# Fitting a minibinder to a thiamine pyrophosphate enzyme

The surface we're looking at today is part helix and part strand, a patch of hydrophobic side chains edged with lysine and arginine. It belongs to a bacterial thiamine pyrophosphate enzyme TPP-binding domain-containing protein, and our sequence may be just one domain of it. An 81-residue minibinder covered the patch with its first and third helices.

Here is the target: MFTYQGDGDLACIGTAETLHALNRGENITIIFINNAIYGMTGGQMAPTTLIGQKTATCPYGRDPKLHGFPLNISDLAARLEGTCYVTRQSVETVASIRKAKAAIKKAFQASMDKKGSSLIEIVSTCNSGWKLSPVDANKWMEENMFKKYVPGDLKNTIDE

And here is the starting binder: HHSLSLRMLDVFDTMFDILEDRREDDDDDETFKARRRRRIQRLARLFRELRRAGGDADYEAMRALIKVFFGEDVAEEVESS

Computed backbone of the complex, before any changes:
Amino acid sequence: MFTYQGDGDLACIGTAETLHALNRGENITIIFINNAIYGMTGGQMAPTTLIGQKTATCPYGRDPKLHGFPLNISDLAARLEGTCYVTRQSVETVASIRKAKAAIKKAFQASMDKKGSSLIEIVSTCNSGWKLSPVDANKWMEENMFKKYVPGDLKNTIDE
Amino acid sequence: HHSLSLRMLDVFDTMFDILEDRREDDDDDETFKARRRRRIQRLARLFRELRRAGGDADYEAMRALIKVFFGEDVAEEVESS
Repeated sequence: MFTYQGDGDLACIGTAETLHALNRGENITIIFINNAIYGMTGGQMAPTTLIGQKTATCPYGRDPKLHGFPLNISDLAARLEGTCYVTRQSVETVASIRKAKAAIKKAFQASMDKKGSSLIEIVSTCNSGWKLSPVDANKWMEENMFKKYVPGDLKNTIDE
Repeated sequence: HHSLSLRMLDVFDTMFDILEDRREDDDDDETFKARRRRRIQRLARLFRELRRAGGDADYEAMRALIKVFFGEDVAEEVESS
């Protein structure tokens, strides 16, 4: 089974249900898009919005005292015993796109082989919500998001 | 059964082929646009096949991903064609 969740949906709505499904080791793949804002139309602060990152609903930037700290959802998922594959990928280059494609295939194969649950985080730009050109959005993502949401495998126990 | 999972992988393969495809130095605009259009047409065909397979939740999740990666106009084109 497959599901898509935006970062706002995963962290704010249905998070407990999602965590329970992952920890039960259901044969599902969750694809989570992290572009640090809630939805494409609002530019709202999301649970993944970085400290100091300005959004339409938070013009002075995330302040941990007021809004809490950025939530690293994939780190939490990797600590659940029911997950077999947790990975963070991106799609800004041909090389990163190929890695994301391979990660999705691996997760679907693990689900078909009944190995347990998987979560794939895709760190992505959001040009309209960030009000940046495509080139500037990629640069900002590399300089800021990749420091908090570091691409790579966080857990891989498929063959254990 | 695995049939639905394999259909979704075909959709993902085509989506990522579109994302991976860059205009090459020896491409003119029409060659690149034609190649991209053919892949979007293939994506639309695969998306119709996914719909007929009866995975309503999987269909809606896939439409949402197409919208994230390619925008609303492409998502509507794929769904309506």

At the outset, the binder's first helix lay along target I97, I104, F108 and M112, with acidic side chains reaching for target R98, K101 and K105. Its third helix covered target strand residues F2, Y4 and I33.

All the structures and effects I'll describe were computed, and none was measured. Each mutant was built from, and compared with, the best design so far, which I'll call the incumbent.

## F to R at position 12, A to Y at position 61

This pair was predicted to diminish binding sharply. Binder F12 had sat among target F2, I31, I104 and F108, and binder A61 against target F2, T3 and Y4. The mutant could not be placed reliably. A charge in greasy surroundings could be responsible, as could a bulky ring replacing a methyl group.

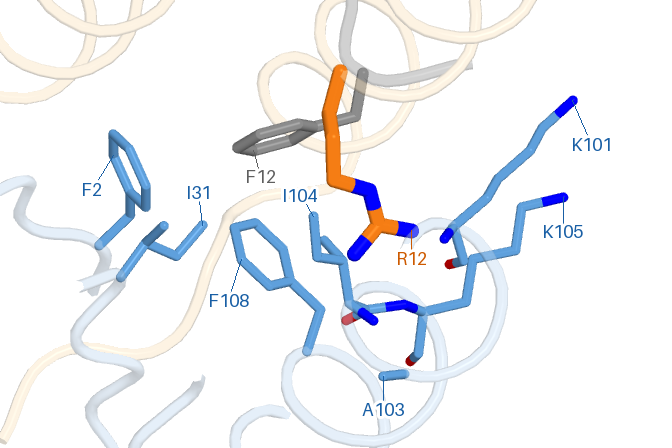
F to R at position 12, overlaid on the earlier pose near target F2, I31, I104 and F108, with the old side chain gray, the new one orange and target residues blue. These views use one predicted model apiece and draw its polar contacts as dashes; only those that persist from model to model count as bonds in the text.

## H to R at position 2, R to Q at position 22

The modelled interaction got stronger, and this mutant became the incumbent. Both positions lay in binder loops. H2 had rested on target M112, whereas the arginine found no lasting partner. Binder R22 had brushed target E92, T93, V94 and I97, and glutamine brushed only V94. These contacts don't explain the gain.

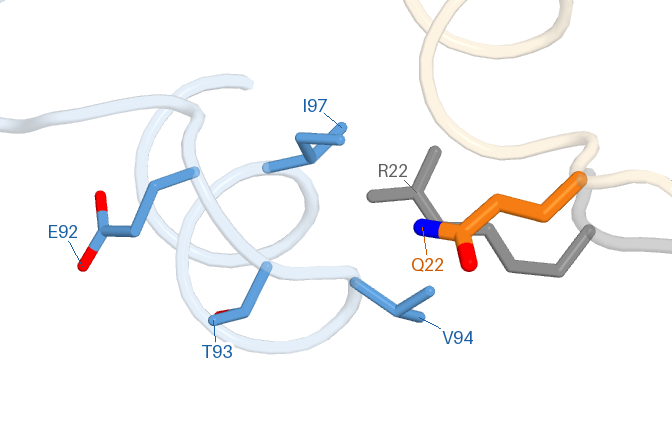
R to Q at position 22, beside target E92, T93, V94 and I97.

## M to I at position 15, F to L at position 16

Together, these mutations were predicted to diminish binding. Neither residue at binder position 15 held on to the target. Binder F16, though, had spanned target I97, A100, K101 and I104, and leucine reached only I97 and K101. The smaller side chain may have left that space underfilled, although the mutation next door could have contributed.

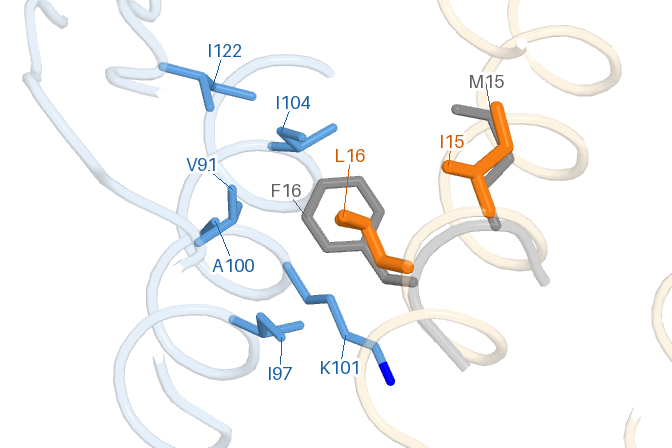
F to L at position 16 and M to I at position 15, with target I97, A100, K101 and I104.

## A to W at position 57, A to F at position 64

With two new rings on the third helix, the modelled interaction got weaker. Neither alanine had a consistent target contact in the incumbent. Binder W57 merely grazed target F2, and binder F64 found no stable partner. Meanwhile, binder A61 lost target T3 and binder V68 lost target I33, so the bulk apparently disturbed its neighbors for little return.

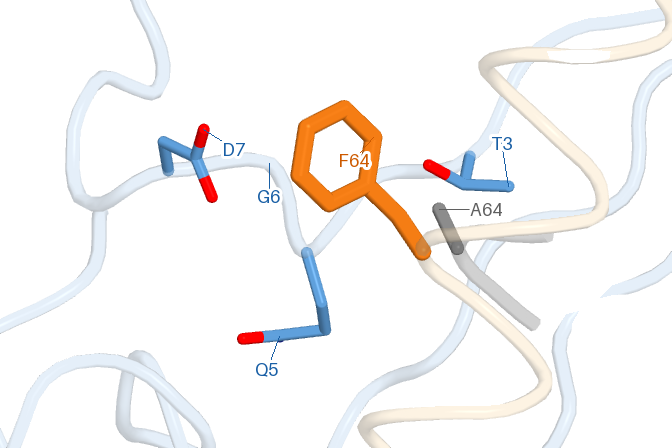
A to F at position 64, near target T3, Q5, G6 and D7.

## F to W at position 16, M to S at position 62

Predicted binding diminished here. Binder W16 kept the phenylalanine's partners, target I97, A100, K101 and I104, and added a hydrogen bond to the backbone of I97. Binder M62 had made no persistent contact, and serine just skimmed target F2. The contacts leave this loss unexplained, but notice that an extra hydrogen bond did not guarantee a better design.

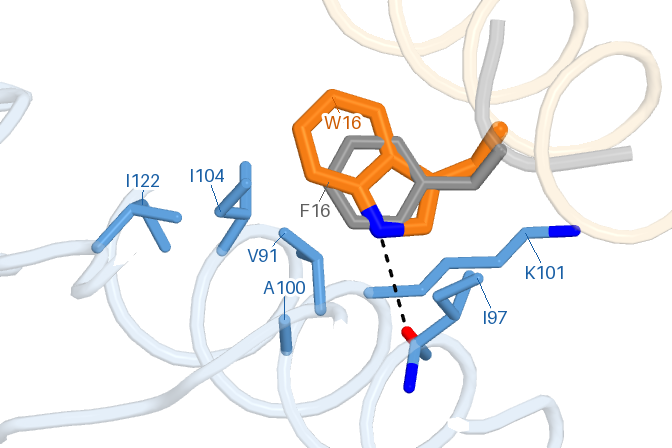
F to W at position 16, among target I97, A100, K101 and I104.

## D to F at position 17, M to L at position 62

This mutant weakened the modelled interaction. Binder D17 had formed a salt bridge with target K101, and phenylalanine offered nothing durable in its place. Binder L62 gained a contact with target F2, and binder E20 picked up a bridge to K101. Those gains may have been too little to cover the loss of the aspartate.

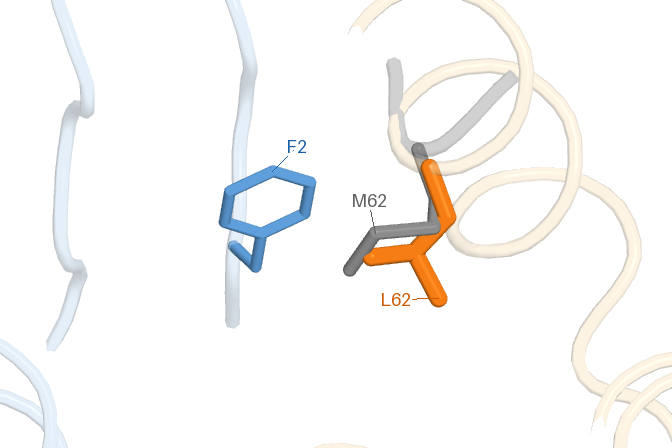
M to L at position 62, next to target F2.

## D to E at position 17, L to E at position 65

These mutations were predicted to diminish binding. Binder E17 only grazed target K101, where aspartate had made a salt bridge. Binder L65 had lain against target I31 and I33, and glutamate kept only I33. The binder also moved, taking its F12 off target F108. Either the broken bridge or a charge on the hydrophobic strands could account for the result.

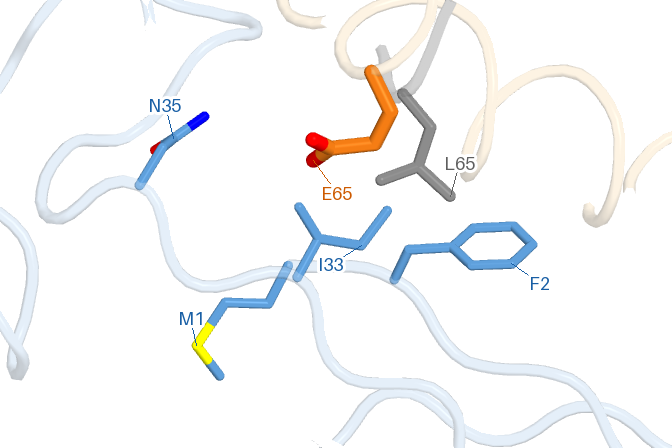
L to E at position 65, with the old binder overlaid on the new pose, near target M1, F2, I33 and N35.

## D to Y at position 13, F to L at position 69

The modelled interaction got far weaker. Binder D13 had touched target K101 and formed a salt bridge with K105, while binder F69 had leaned on target I33. With no trustworthy placement for the mutant, we can't tell whether tyrosine fitted poorly between the lysines or the ring at 69 was missed.

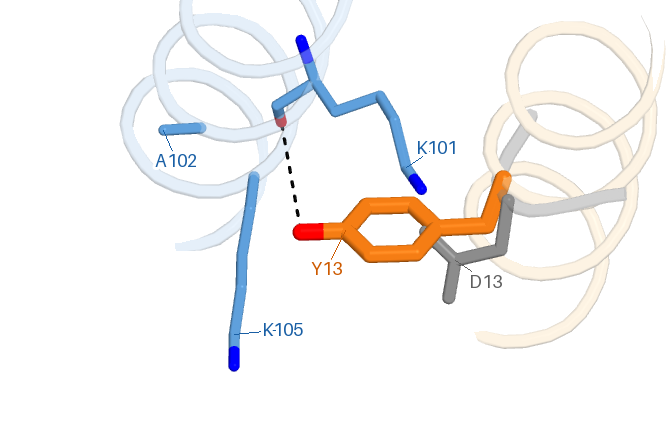
D to Y at position 13, with target K101, A102 and K105.

## F to I at position 12

On its own, this mutation was predicted to boost binding, and it was carried forward. Binder F12 had contacted target I31, I104 and F108, and isoleucine retained I104 and F108. So the design improved while giving up a contact. My inference is that a compact, branched hydrophobic side chain fitted this site more comfortably than a ring.

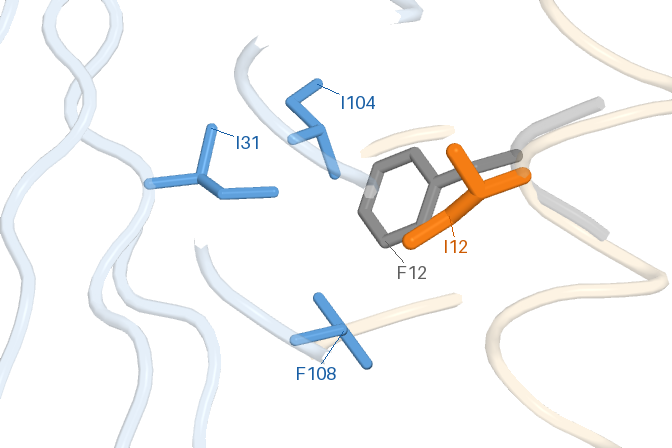
F to I at position 12, against target I31, I104 and F108.

## L to E at position 6, D to L at position 13

The modelled interaction got stronger, giving us a new incumbent. Binder L6 had rested on target M112, which glutamate only brushed. Binder L13 gave up the salt bridge to target K105 but lay against both K101 and K105. Remember that lysine has a long hydrocarbon stem that a leucine can cover.

Nearby, binder L9 gained target I104, binder I12 gained I31, and binder F16 gained V91. That suggests a better-seated helix, though neither mutation can take sole credit.

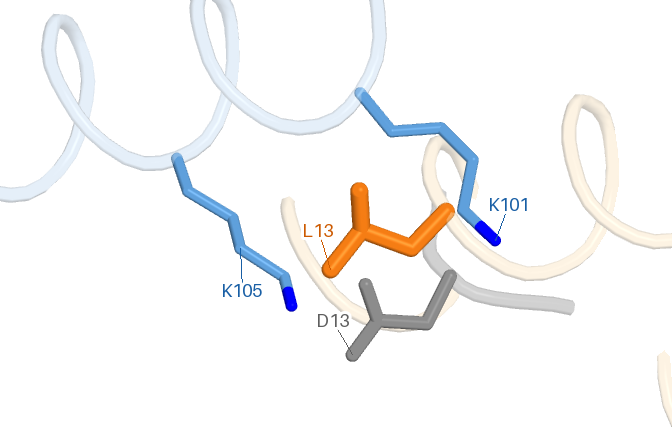
D to L at position 13, beside target K101 and K105.

## I to Y at position 12, F to Y at position 16

These tyrosines were predicted to diminish binding severely. Binder I12 had nestled against target I31, I104 and F108, and binder F16 against target V91, I97, A100, K101 and I104. The mutant had no dependable bound arrangement. Perhaps these largely nonpolar sites had neither room nor partners for the hydroxyl groups.

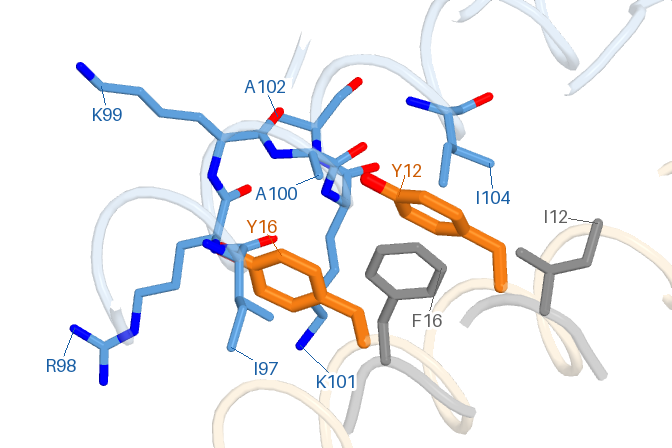
I to Y at position 12 and F to Y at position 16, overlaid on the earlier pose near target I97, A100, K101 and I104.

## L to E at position 19

This single mutation made the modelled interaction much weaker. Binder L19 had only lightly touched target I97, and glutamate did the same, while binder F16 lost target V91. That is little visible change for so large an effect. Possibly the leucine sheltered the hydrophobic edge of the interface, or supported the binder's own fold, in a way a charge could not.

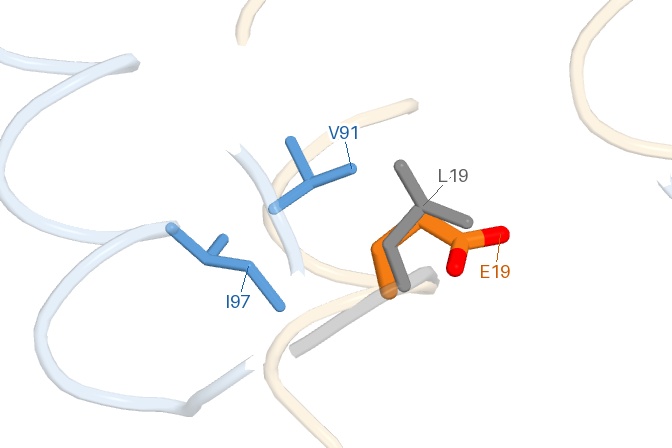
L to E at position 19, near target V91 and I97.

## F to L at position 16, A to D at position 61

The prediction for this pair was diminished binding. Of the phenylalanine's broad footprint, binder L16 kept only target K101. Binder D61 met target Y4, where alanine had made no regular contact in the incumbent. The binder slid, and its L9 and I12 both left target I104. As before, leucine seemed to cover too little, though the new charge may also have mattered.

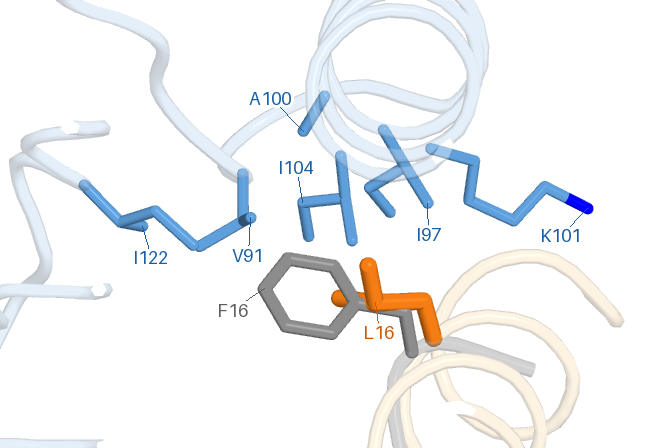
F to L at position 16, with target V91, I97, A100, K101 and I104.

## V to I at position 68, F to Q at position 69

Here the modelled interaction got dramatically weaker. Binder V68 had skimmed target I33, N35 and N127, and isoleucine settled on target M40. Binder F69 had covered target I33, whereas glutamine hydrogen-bonded to target S124. The binder changed position, pulling its L9 and I12 off target I104. The new contacts apparently came at the expense of hydrophobic ones.

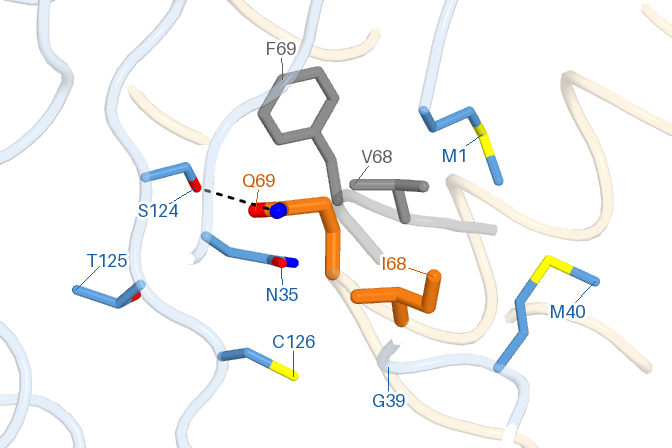
V to I at position 68 and F to Q at position 69, near target N35, M40 and S124.

## L to Y at position 9, I to Y at position 12

This combination was predicted to diminish binding. Binder Y9 kept the leucine's partners, target I104 and F108, and added F2 and K105. Binder Y12 kept target I31 but traded I104 and F108 for F2 and Y4. The binder was displaced, with its S5 leaving target M112 and its L13 leaving K101. The rings probably could not fit without moving the helix.

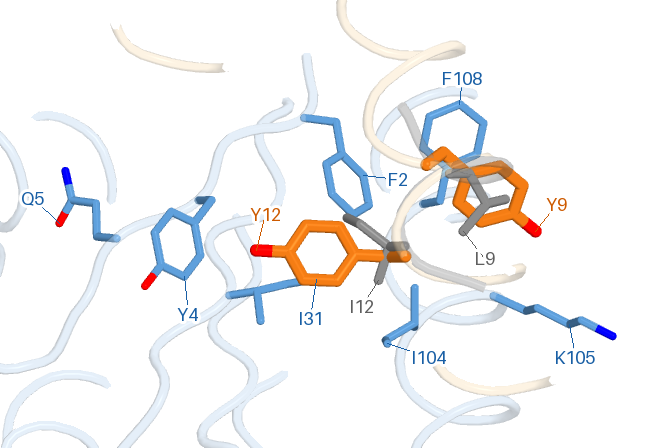
L to Y at position 9 and I to Y at position 12, among target F2, Y4, I31, I104 and F108.

## D to E at position 17

Tested alone, this mutation weakened the modelled interaction. Binder D17's salt bridge with target K101 dwindled to a glancing touch, and binder L9 lost target I104. The charge was unchanged, so the extra methylene likely put the carboxylate in a poorer position.

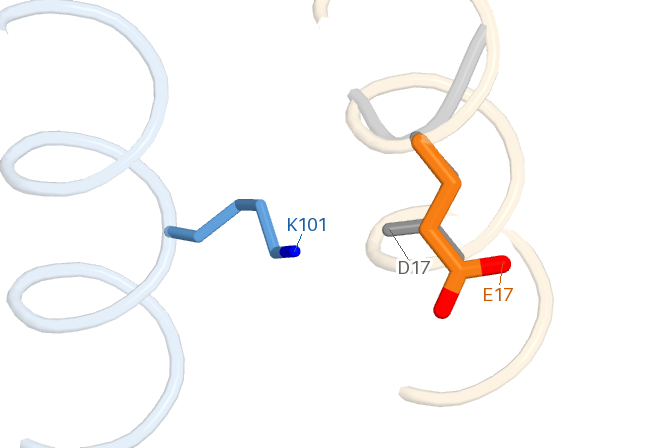
D to E at position 17, facing target K101.

## M to Q at position 8, L to V at position 13

This pair was predicted to boost binding and became the incumbent. Binder M8 had just grazed target F108, while glutamine lay against both F2 and F108. Binder V13 kept the leucine's contacts with target K101 and K105. An amide can sit well against aromatic rings, but the gain could have come from either mutation.

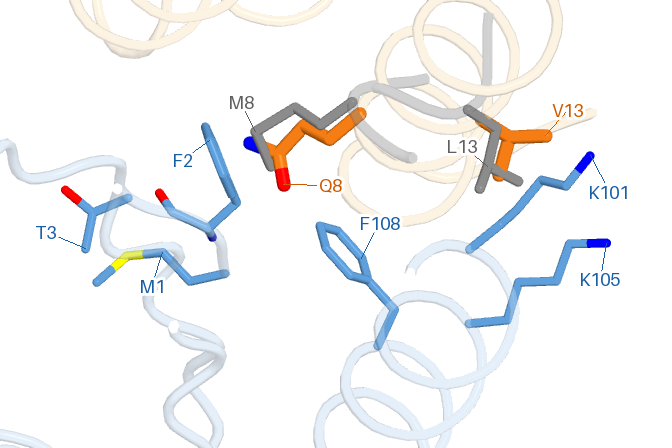
M to Q at position 8 and L to V at position 13, with target F2, K101, K105 and F108.

## What this target wants

That last incumbent was the best design overall, with a confidently modelled interface and much stronger predicted binding than the start. It carried R2, E6, Q8, I12, V13 and Q22 as its mutations.

Here is its sequence: HRSLSERQLDVIVTMFDILEDQREDDDDDETFKARRRRRIQRLARLFRELRRAGGDADYEAMRALIKVFFGEDVAEEVESS

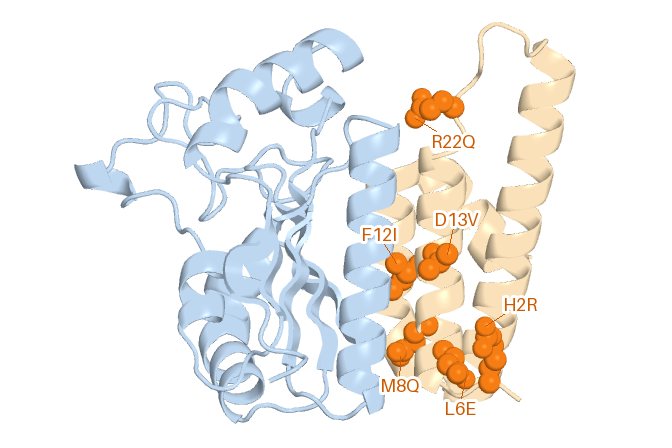
The whole final complex, with the target pale blue, the binder pale orange and the side chains that differ from the start as orange spheres.

So what should you take home? The predictions favor a hydrophobic stripe along the binder's first helix: leucine at 9 and isoleucine at 12 against target I104 and F108, phenylalanine at 16 between target I97 and I104, and leucine at 19 beside I97. The evidence is cleanest at 12 and 19, where mutations were tested alone.

Beside that stripe, they favor aspartate at binder position 17 for target K101, and the best design kept binder E20 bridging target R98 and K101. Modest aliphatic side chains at binder position 13 and glutamine at 8 also featured in improved designs, though only in paired mutations. On the third helix, no mutant improved on the original hydrophobic face, with binder A61, L65, V68 and F69 over target F2, Y4 and I33.

The predictions argue against glutamate at binder positions 17 and 19 and, less directly, against tyrosines in the stripe or added bulk and charge on the third helix. Above all, they favor side chains that fit without moving the binder off its seat, even when an alternative offers new contacts.